Scientist: How does a nanobody grip exposed β-strands where hydrophobic side chains lie among charged ones and backbone groups? That is the problem posed by UPF0235 protein F9K46_12950, from Chloroflexota.

The target sequence is: MTRPFKITDAQSGAAFTVRVVTRANKTEIAGIQEDGTLKIRLTAGPGEGGANQQLIDFLADRLGVDPEHIEIVAGENSRDKLLSVAGVSPSELEERLKPDPDAED

The starting nanobody is: QVQLVESGGGLVQAGGSLRLSCAASGFTSDNYVLNWFRRAPGKEREFVAAIWNDGEIRFYTDSVQGRFTISRDHAKNTVSLQMNSLRPEDTAVYYCAAREVGKRSGFNYWGQGTRVTVSA

This is the structural model for those sequences.
Amino acid sequence: MTRPFKITDAQSGAAFTVRVVTRANKTEIAGIQEDGTLKIRLTAGPGEGGANQQLIDFLADRLGVDPEHIEIVAGENSRDKLLSVAGVSPSELEERLKPDPDAED
Amino acid sequence: QVQLVESGGGLVQAGGSLRLSCAASGFTSDNYVLNWFRRAPGKEREFVAAIWNDGEIRFYTDSVQGRFTISRDHAKNTVSLQMNSLRPEDTAVYYCAAREVGKRSGFNYWGQGTRVTVSA
Repeated sequence: MTRPFKITDAQSGAAFTVRVVTRANKTEIAGIQEDGTLKIRLTAGPGEGGANQQLIDFLADRLGVDPEHIEIVAGENSRDKLLSVAGVSPSELEERLKPDPDAED
Repeated sequence: QVQLVESGGGLVQAGGSLRLSCAASGFTSDNYVLNWFRRAPGKEREFVAAIWNDGEIRFYTDSVQGRFTISRDHAKNTVSLQMNSLRPEDTAVYYCAAREVGKRSGFNYWGQGTRVTVSA
């Protein structure tokens, strides 16, 4: 079953939601949920203050942008987050943030 | 300057519904997110729901998922929170908040709040 990644076109960029799973064995894009949210595993713990930065750095690397182009605009302390990415189109986001081929949902 | 004014709070019985509204104006671009937060007695302010300005992306904290709906009316410059199946633990002061994306501050603008009391 293929689930579409839900991305909203934002001026000069795009916005989308992620579901974060912390304390994972590795950092990876795990899949796309029924509601179109991108599921991402992080190795950082939830209360260490580093999980959000790890998320930003991981996505910046995948997208080929400077981390300052990525902003968590809602849900900073939630497993569900709304992200904004400057300088990347919705189609580029969809292409570059495909779930990792060996990841389990 | 961004201005946020909440309304619609009140007393409601458990299982009931209430609709909050927030007049939201003064943004300098289309890159902003509108939020609802709440503060229960003796607790810290917590995130409830968010909507991207264009109305296309919405998300909610787990405890309200499936019960609350955030919506945006561009014509009236409002954001609303429809709260269904209310529980006593939803009792709080609800705040409208906004964040302009790409601004240096990462700053949230806050309304004054509207009180919601859910009786058992």

Colleague: Every structure and binding effect here is predicted, not measured. Numbering runs sequentially along each chain, without an antibody scheme. Initially, the binder's CDR2 residues Trp52, Ile57 and Phe59 surround target Leu82, while its Val33, Arg99 and Val101 meet target Val73. Each round edits the reference, the best design so far.

Scientist: What happens with Glu56Thr and Ile57Asn in CDR2, plus Gly102Asn in CDR3?

Colleague: The modelled interaction gets weaker, and no reliable pose emerges. In the reference, Ile57 lies against target Thr8, Ala15, Phe16 and Leu82, a mostly nonpolar patch that may suit asparagine poorly. The other edits could disturb the binder's backbone hydrogen bonds to target Lys6 and Glu71.

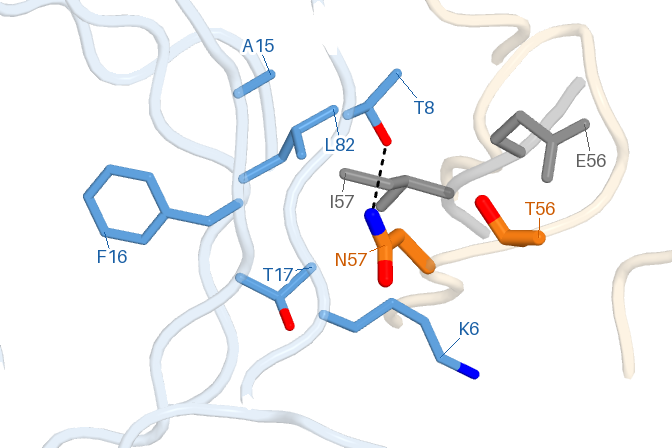
Ile57Asn and Glu56Thr, with old side chains in gray, new ones in orange, and target residues including Lys6, Ala15 and Leu82 in blue. In every panel, a dashed line is a polar contact in that particular model; the description keeps to bonds found in a majority of the models.

Scientist: And Glu56Gln with Arg99Trp in CDR3?

Colleague: The modelled interaction is about unchanged, so the reference stays. Gln56 loses the bond to target Lys6. Trp99 still touches target Val73 but gives up arginine's salt bridge to Glu76 and hydrogen bond to the Ile72 backbone. The binder shifts, and new contacts with target Ser12 and His69 may compensate.

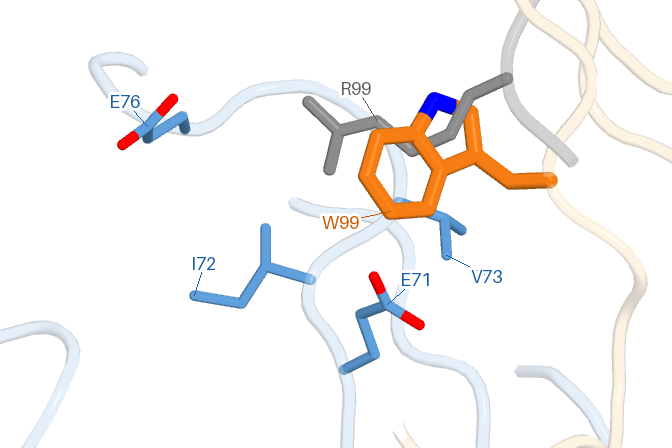
Arg99Trp beside target Glu71, Ile72, Val73 and Glu76.

Scientist: What about Glu56Gly and Arg58Glu, both in CDR2?

Colleague: The modelled interaction gets stronger, and this becomes the reference. Gly56 only grazes target Thr8, and neither residue at binder position 58 makes a lasting contact. Framework Phe47 gains target Ala74, while binder Val33 loses target Leu82. These contacts don't clearly explain the gain; loop flexibility or charge may contribute.

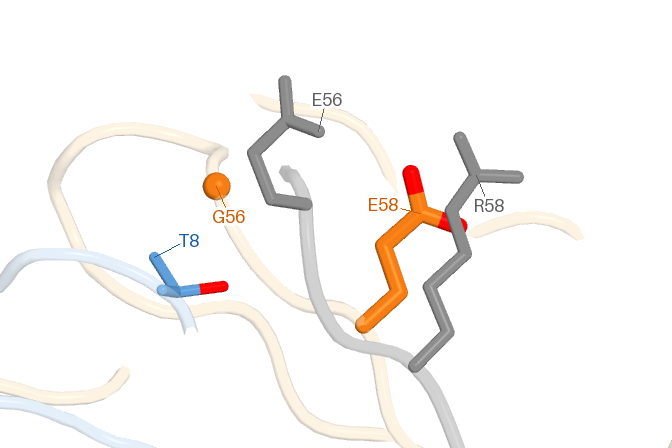
Glu56Gly and Arg58Glu with target Thr8.

Scientist: How do Arg99Tyr and Val101Lys fare in CDR3?

Colleague: They are computed to be unfavorable. The reference's Arg99 now forms salt bridges with both target Glu71 and Glu76, which tyrosine trades for a hydrogen bond to Glu71. Lys101 leaves target Val73 and bonds to Ser12 and Ser84. The pose moves, and binder Ile57 and Phe59 lose some packing, perhaps outweighing the new bonds.

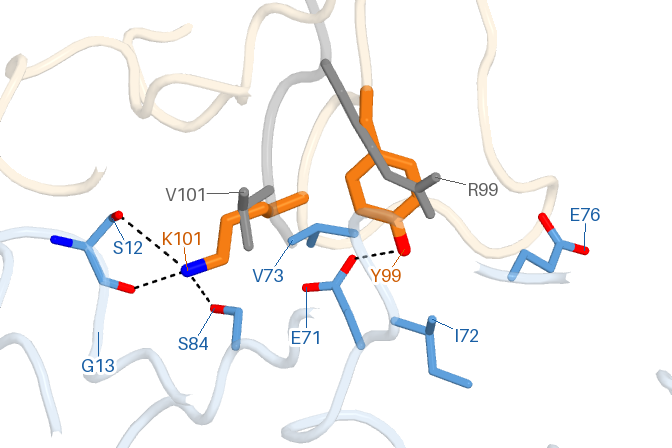
Arg99Tyr and Val101Lys with target Ser12, Glu71, Val73, Glu76 and Ser84.

Scientist: What do Gly56Ala and Arg99Gln do?

Colleague: The modelled interaction weakens. Ala56, like glycine, only brushes target Thr8. Gln99 hydrogen-bonds to target Glu71 but loses the salt bridges, the Ile72 backbone bond and the Val73 packing. Those losses seem the likelier cause, although binder Trp52 gains contact with target Leu82.

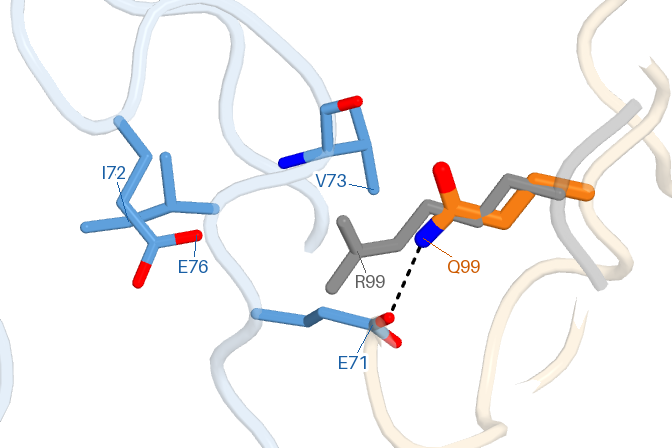
Arg99Gln near target Glu71, Ile72, Val73 and Glu76.

Scientist: Suppose Asp54Lys in CDR2 accompanies Glu100His and Val101Asn in CDR3?

Colleague: That is computed to be strongly unfavorable, and the binder cannot be placed confidently. Its Asp54 and Glu100 only skim target Asp9 and Glu71 in the reference, whereas Val101 rests on target Val73. Losing that nonpolar contact may matter, but so may the changed charge.

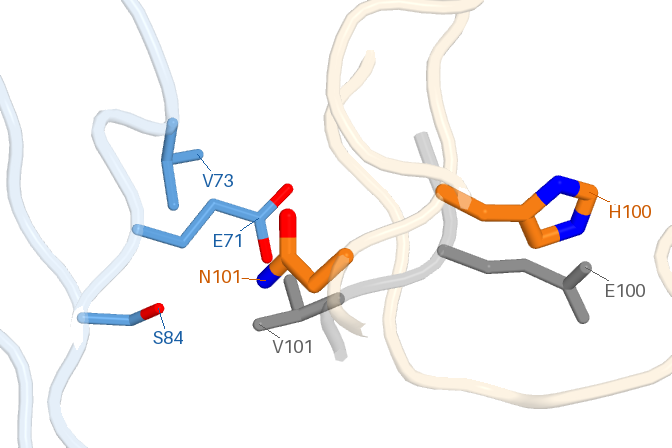
Val101Asn and Glu100His with target Glu71, Val73 and Ser84.

Scientist: And Trp52Phe, Gly56Leu and Arg99Ser?

Colleague: Together they make the modelled interaction weaker. In a shifted pose, Phe52 keeps target Ala15 but exchanges Ala10 and Ser84 for Thr8 and Leu82, and Leu56 reaches target Lys6. Short, neutral Ser99 loses the salt bridges, and binder Ile57 and Val101 lose packing. The new contacts apparently don't cover the cost.

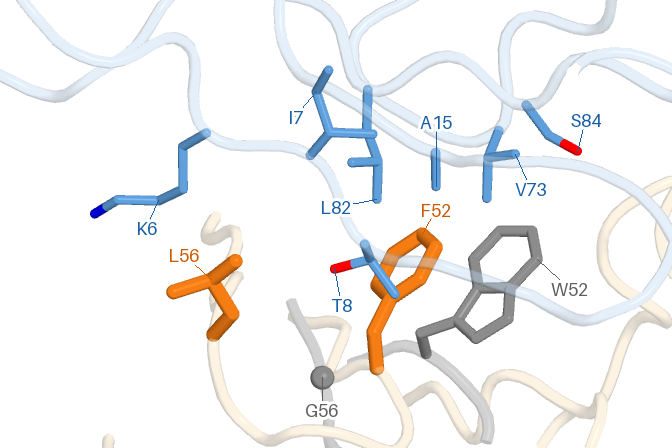
Trp52Phe and Gly56Leu among target Lys6, Thr8, Ala15, Leu82 and Ser84.

Scientist: What comes of Val33Met in CDR1 with Ile57Val?

Colleague: The modelled interaction gets much weaker, with no dependable pose. In the reference, Val33 touches target Val73, and Ile57 touches target Thr8, Ala15 and Leu82. Both replacements are hydrophobic, so shape may be the issue: methionine could crowd its site, or valine could fall short.

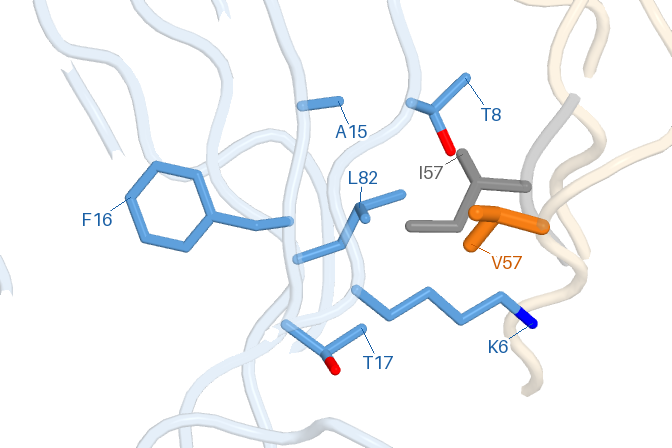
Ile57Val with target Thr8, Ala15 and Leu82.

Scientist: How about Glu58Thr and Arg99Lys?

Colleague: This pair is computed to be unfavorable. Binder position 58 still has no stable contact. Lys99 keeps the salt bridge to target Glu71 but misses Glu76 and the Ile72 backbone, and binder Val101 slips off target Val73. Lysine offers fewer hydrogen-bond donors than arginine, though either edit could be responsible.

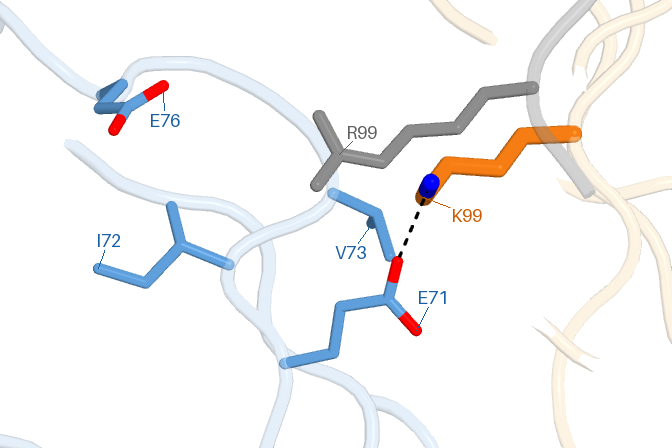
Arg99Lys beside target Glu71, Ile72, Val73 and Glu76.

Scientist: What about Val33Thr with Asp54Ser and Gly55Leu in CDR2?

Colleague: The modelled interaction gets much stronger, and all three edits enter the reference. Threonine resembles valine in shape but carries a hydroxyl, and Thr33 keeps the packing on target Val73 while adding a hydrogen bond to its backbone. Leu55 reaches target Ala10, where glycine had no steady contact. Ser54 makes no lasting contact but removes a negative charge near target Asp9.

Meanwhile, binder Trp52 trades target Ala10 for Val73 and Leu82, Phe47 gains target Gly75, and Ile57 loses target Ala15. Each edit is plausibly helpful, but this round cannot separate them.

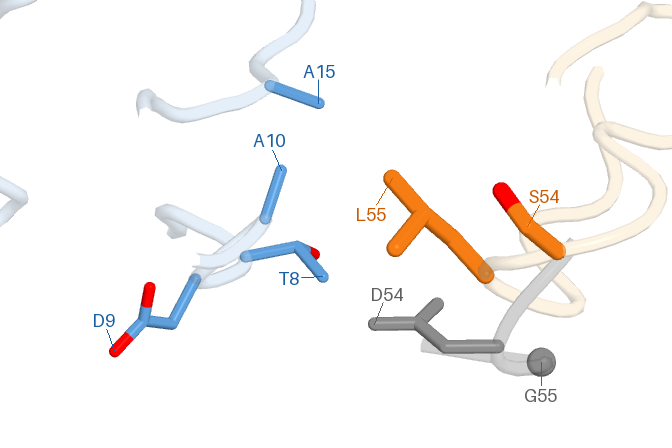
Gly55Leu and Asp54Ser with target Thr8, Asp9, Ala10 and Ala15.

Scientist: What does Arg99Lys do alongside Phe107Pro in CDR3?

Colleague: The modelled interaction holds about level, and the reference stays. Lys99 again keeps target Glu71 and Val73 while losing Glu76 and Ile72. Pro107 gives up only glancing contacts with target Val73 and Glu76. Arginine's extra bonds therefore seem dispensable in this setting.

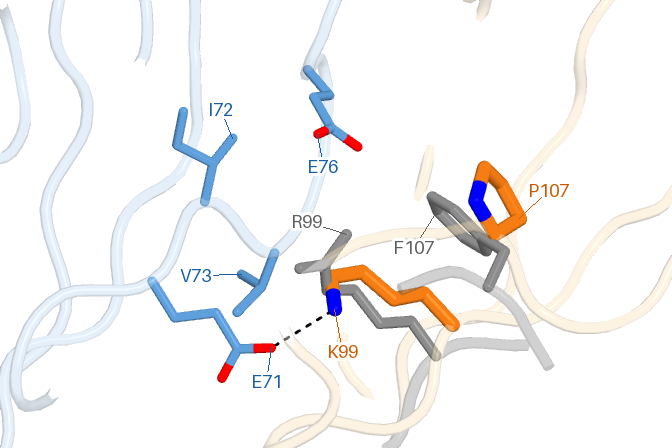
Arg99Lys and Phe107Pro with target Glu71, Val73 and Glu76.

Scientist: And Phe59Ser in CDR2, with Arg99Ser and Arg104Leu in CDR3?

Colleague: They are computed to be strongly unfavorable. The Phe59 ring spans target Thr17, Ala74, Asp80, Lys81 and Leu82, whereas serine offers just a hydrogen bond to the Asp80 backbone. Ser99 disengages, and Leu104 loses a faint contact with target Glu68. Stripping two well-connected side chains probably explains most of the drop.

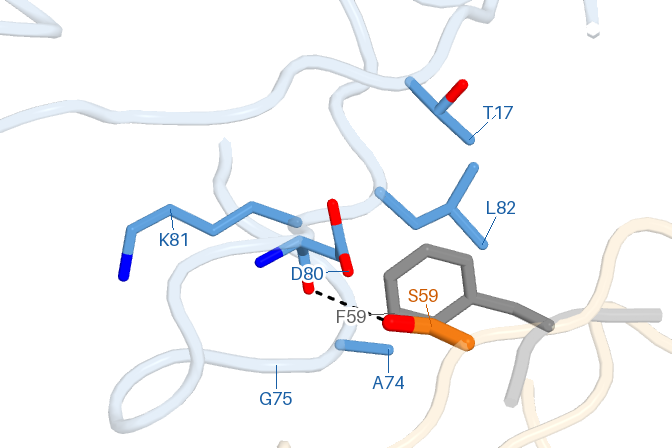
Phe59Ser among target Thr17, Ala74, Asp80, Lys81 and Leu82.

Scientist: What follows from Leu55Gly with Arg99Lys?

Colleague: A much weaker modelled interaction. Gly55 loses target Ala10, and Lys99 changes contacts as before. Binder Thr33 also loses its bond to target Val73, and Phe47 leaves target Gly75. Since lysine is tolerated alongside Pro107, this points to Leu55, which may help seat the wider interface.

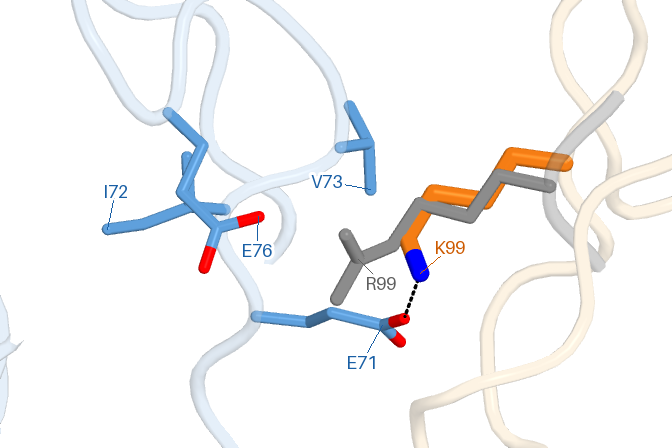
Arg99Lys with target Glu71, Ile72, Val73 and Glu76.

Scientist: How do Phe59Trp and Arg99Tyr compare with the reference?

Colleague: The modelled interaction gets weaker. Trp59 keeps most of the ring's packing, losing target Ala74 but bonding to the Asp80 backbone. Tyr99 again replaces the salt bridges with a hydrogen bond to target Glu71. New binder backbone bonds to target Asn77 and Glu71 apparently don't compensate, and neither edit can be singled out.

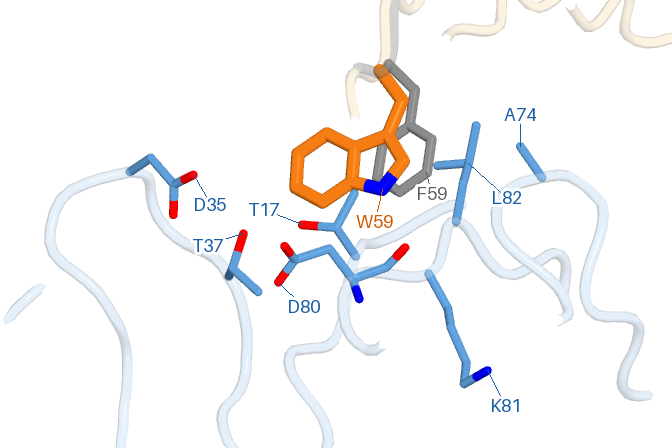
Phe59Trp near target Thr17, Ala74, Asp80, Lys81 and Leu82.

Scientist: And Phe59Ser with Val101Arg?

Colleague: That combination is computed to be strongly unfavorable, leaving no trustworthy pose. It removes the ring over target Leu82 and puts a long, charged side chain where valine meets target Val73. Both nonpolar contacts may be disrupted at once.

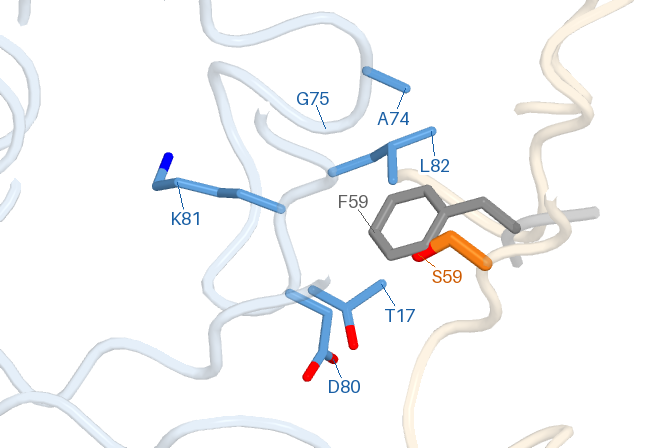
Phe59Ser with target Thr17, Ala74, Asp80 and Leu82.

Scientist: What about Ala50Ile, Trp52Gln and Ile57Leu, all in CDR2?

Colleague: The modelled interaction becomes far weaker, and the binder's placement is uncertain. Its Ala50 only just reaches target Ala74, but isoleucine may not fit there. Glutamine removes the ring covering target Ala15, Val73, Leu82 and Ser84, while leucine changes the branching against target Thr8 and Leu82. Any of these could contribute.

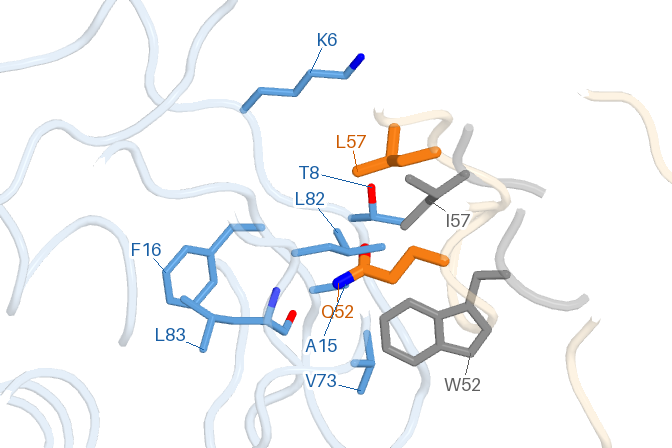
Trp52Gln and Ile57Leu, laid onto the reference pose, with target Thr8, Ala15, Val73 and Leu82.

Scientist: Which design is best overall?

Colleague: The one carrying Val33Thr, Asp54Ser, Gly55Leu, Glu56Gly and Arg58Glu. Its modelled interaction is much stronger than the starting design's, with moderate confidence in the interface.

Its sequence is: QVQLVESGGGLVQAGGSLRLSCAASGFTSDNYTLNWFRRAPGKEREFVAAIWNSLGIEFYTDSVQGRFTISRDHAKNTVSLQMNSLRPEDTAVYYCAAREVGKRSGFNYWGQGTRVTVSA

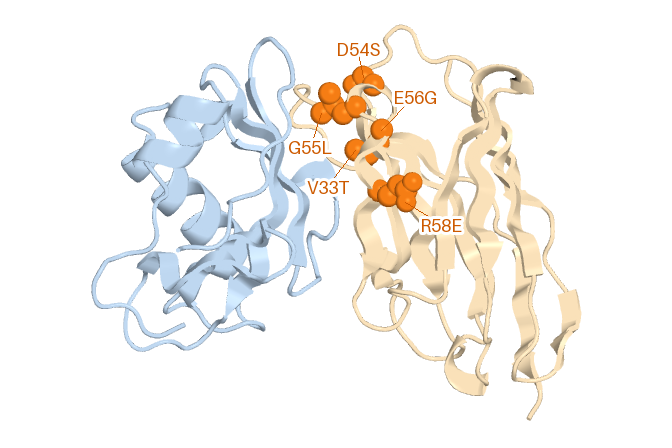
The whole final complex, with the target pale blue, the binder pale orange, and side chains that differ from the start as orange spheres.

Scientist: So what does this target want from a binder?

Colleague: The predictions favor close nonpolar packing around target Val73 and Leu82, from aromatic rings at binder positions 52 and 59, isoleucine at 57 and valine at 101, with framework Phe47 against target Ala74 and Gly75. They also favor leucine at 55 reaching target Ala10, and a small hydrogen-bonding residue at 33 meeting the target's Val73 backbone.

At binder position 99, arginine best complements target Glu71 and Glu76, although lysine and tryptophan each appear in a variant that holds level. Because edits come in groups, these preferences are inferences. The predictions discourage polar replacements at binder positions 52, 57, 59 and 101, a return to glycine at 55, and possibly extra bulk at 33 or 50. They favor adding hydrogen bonds where the existing packing is kept.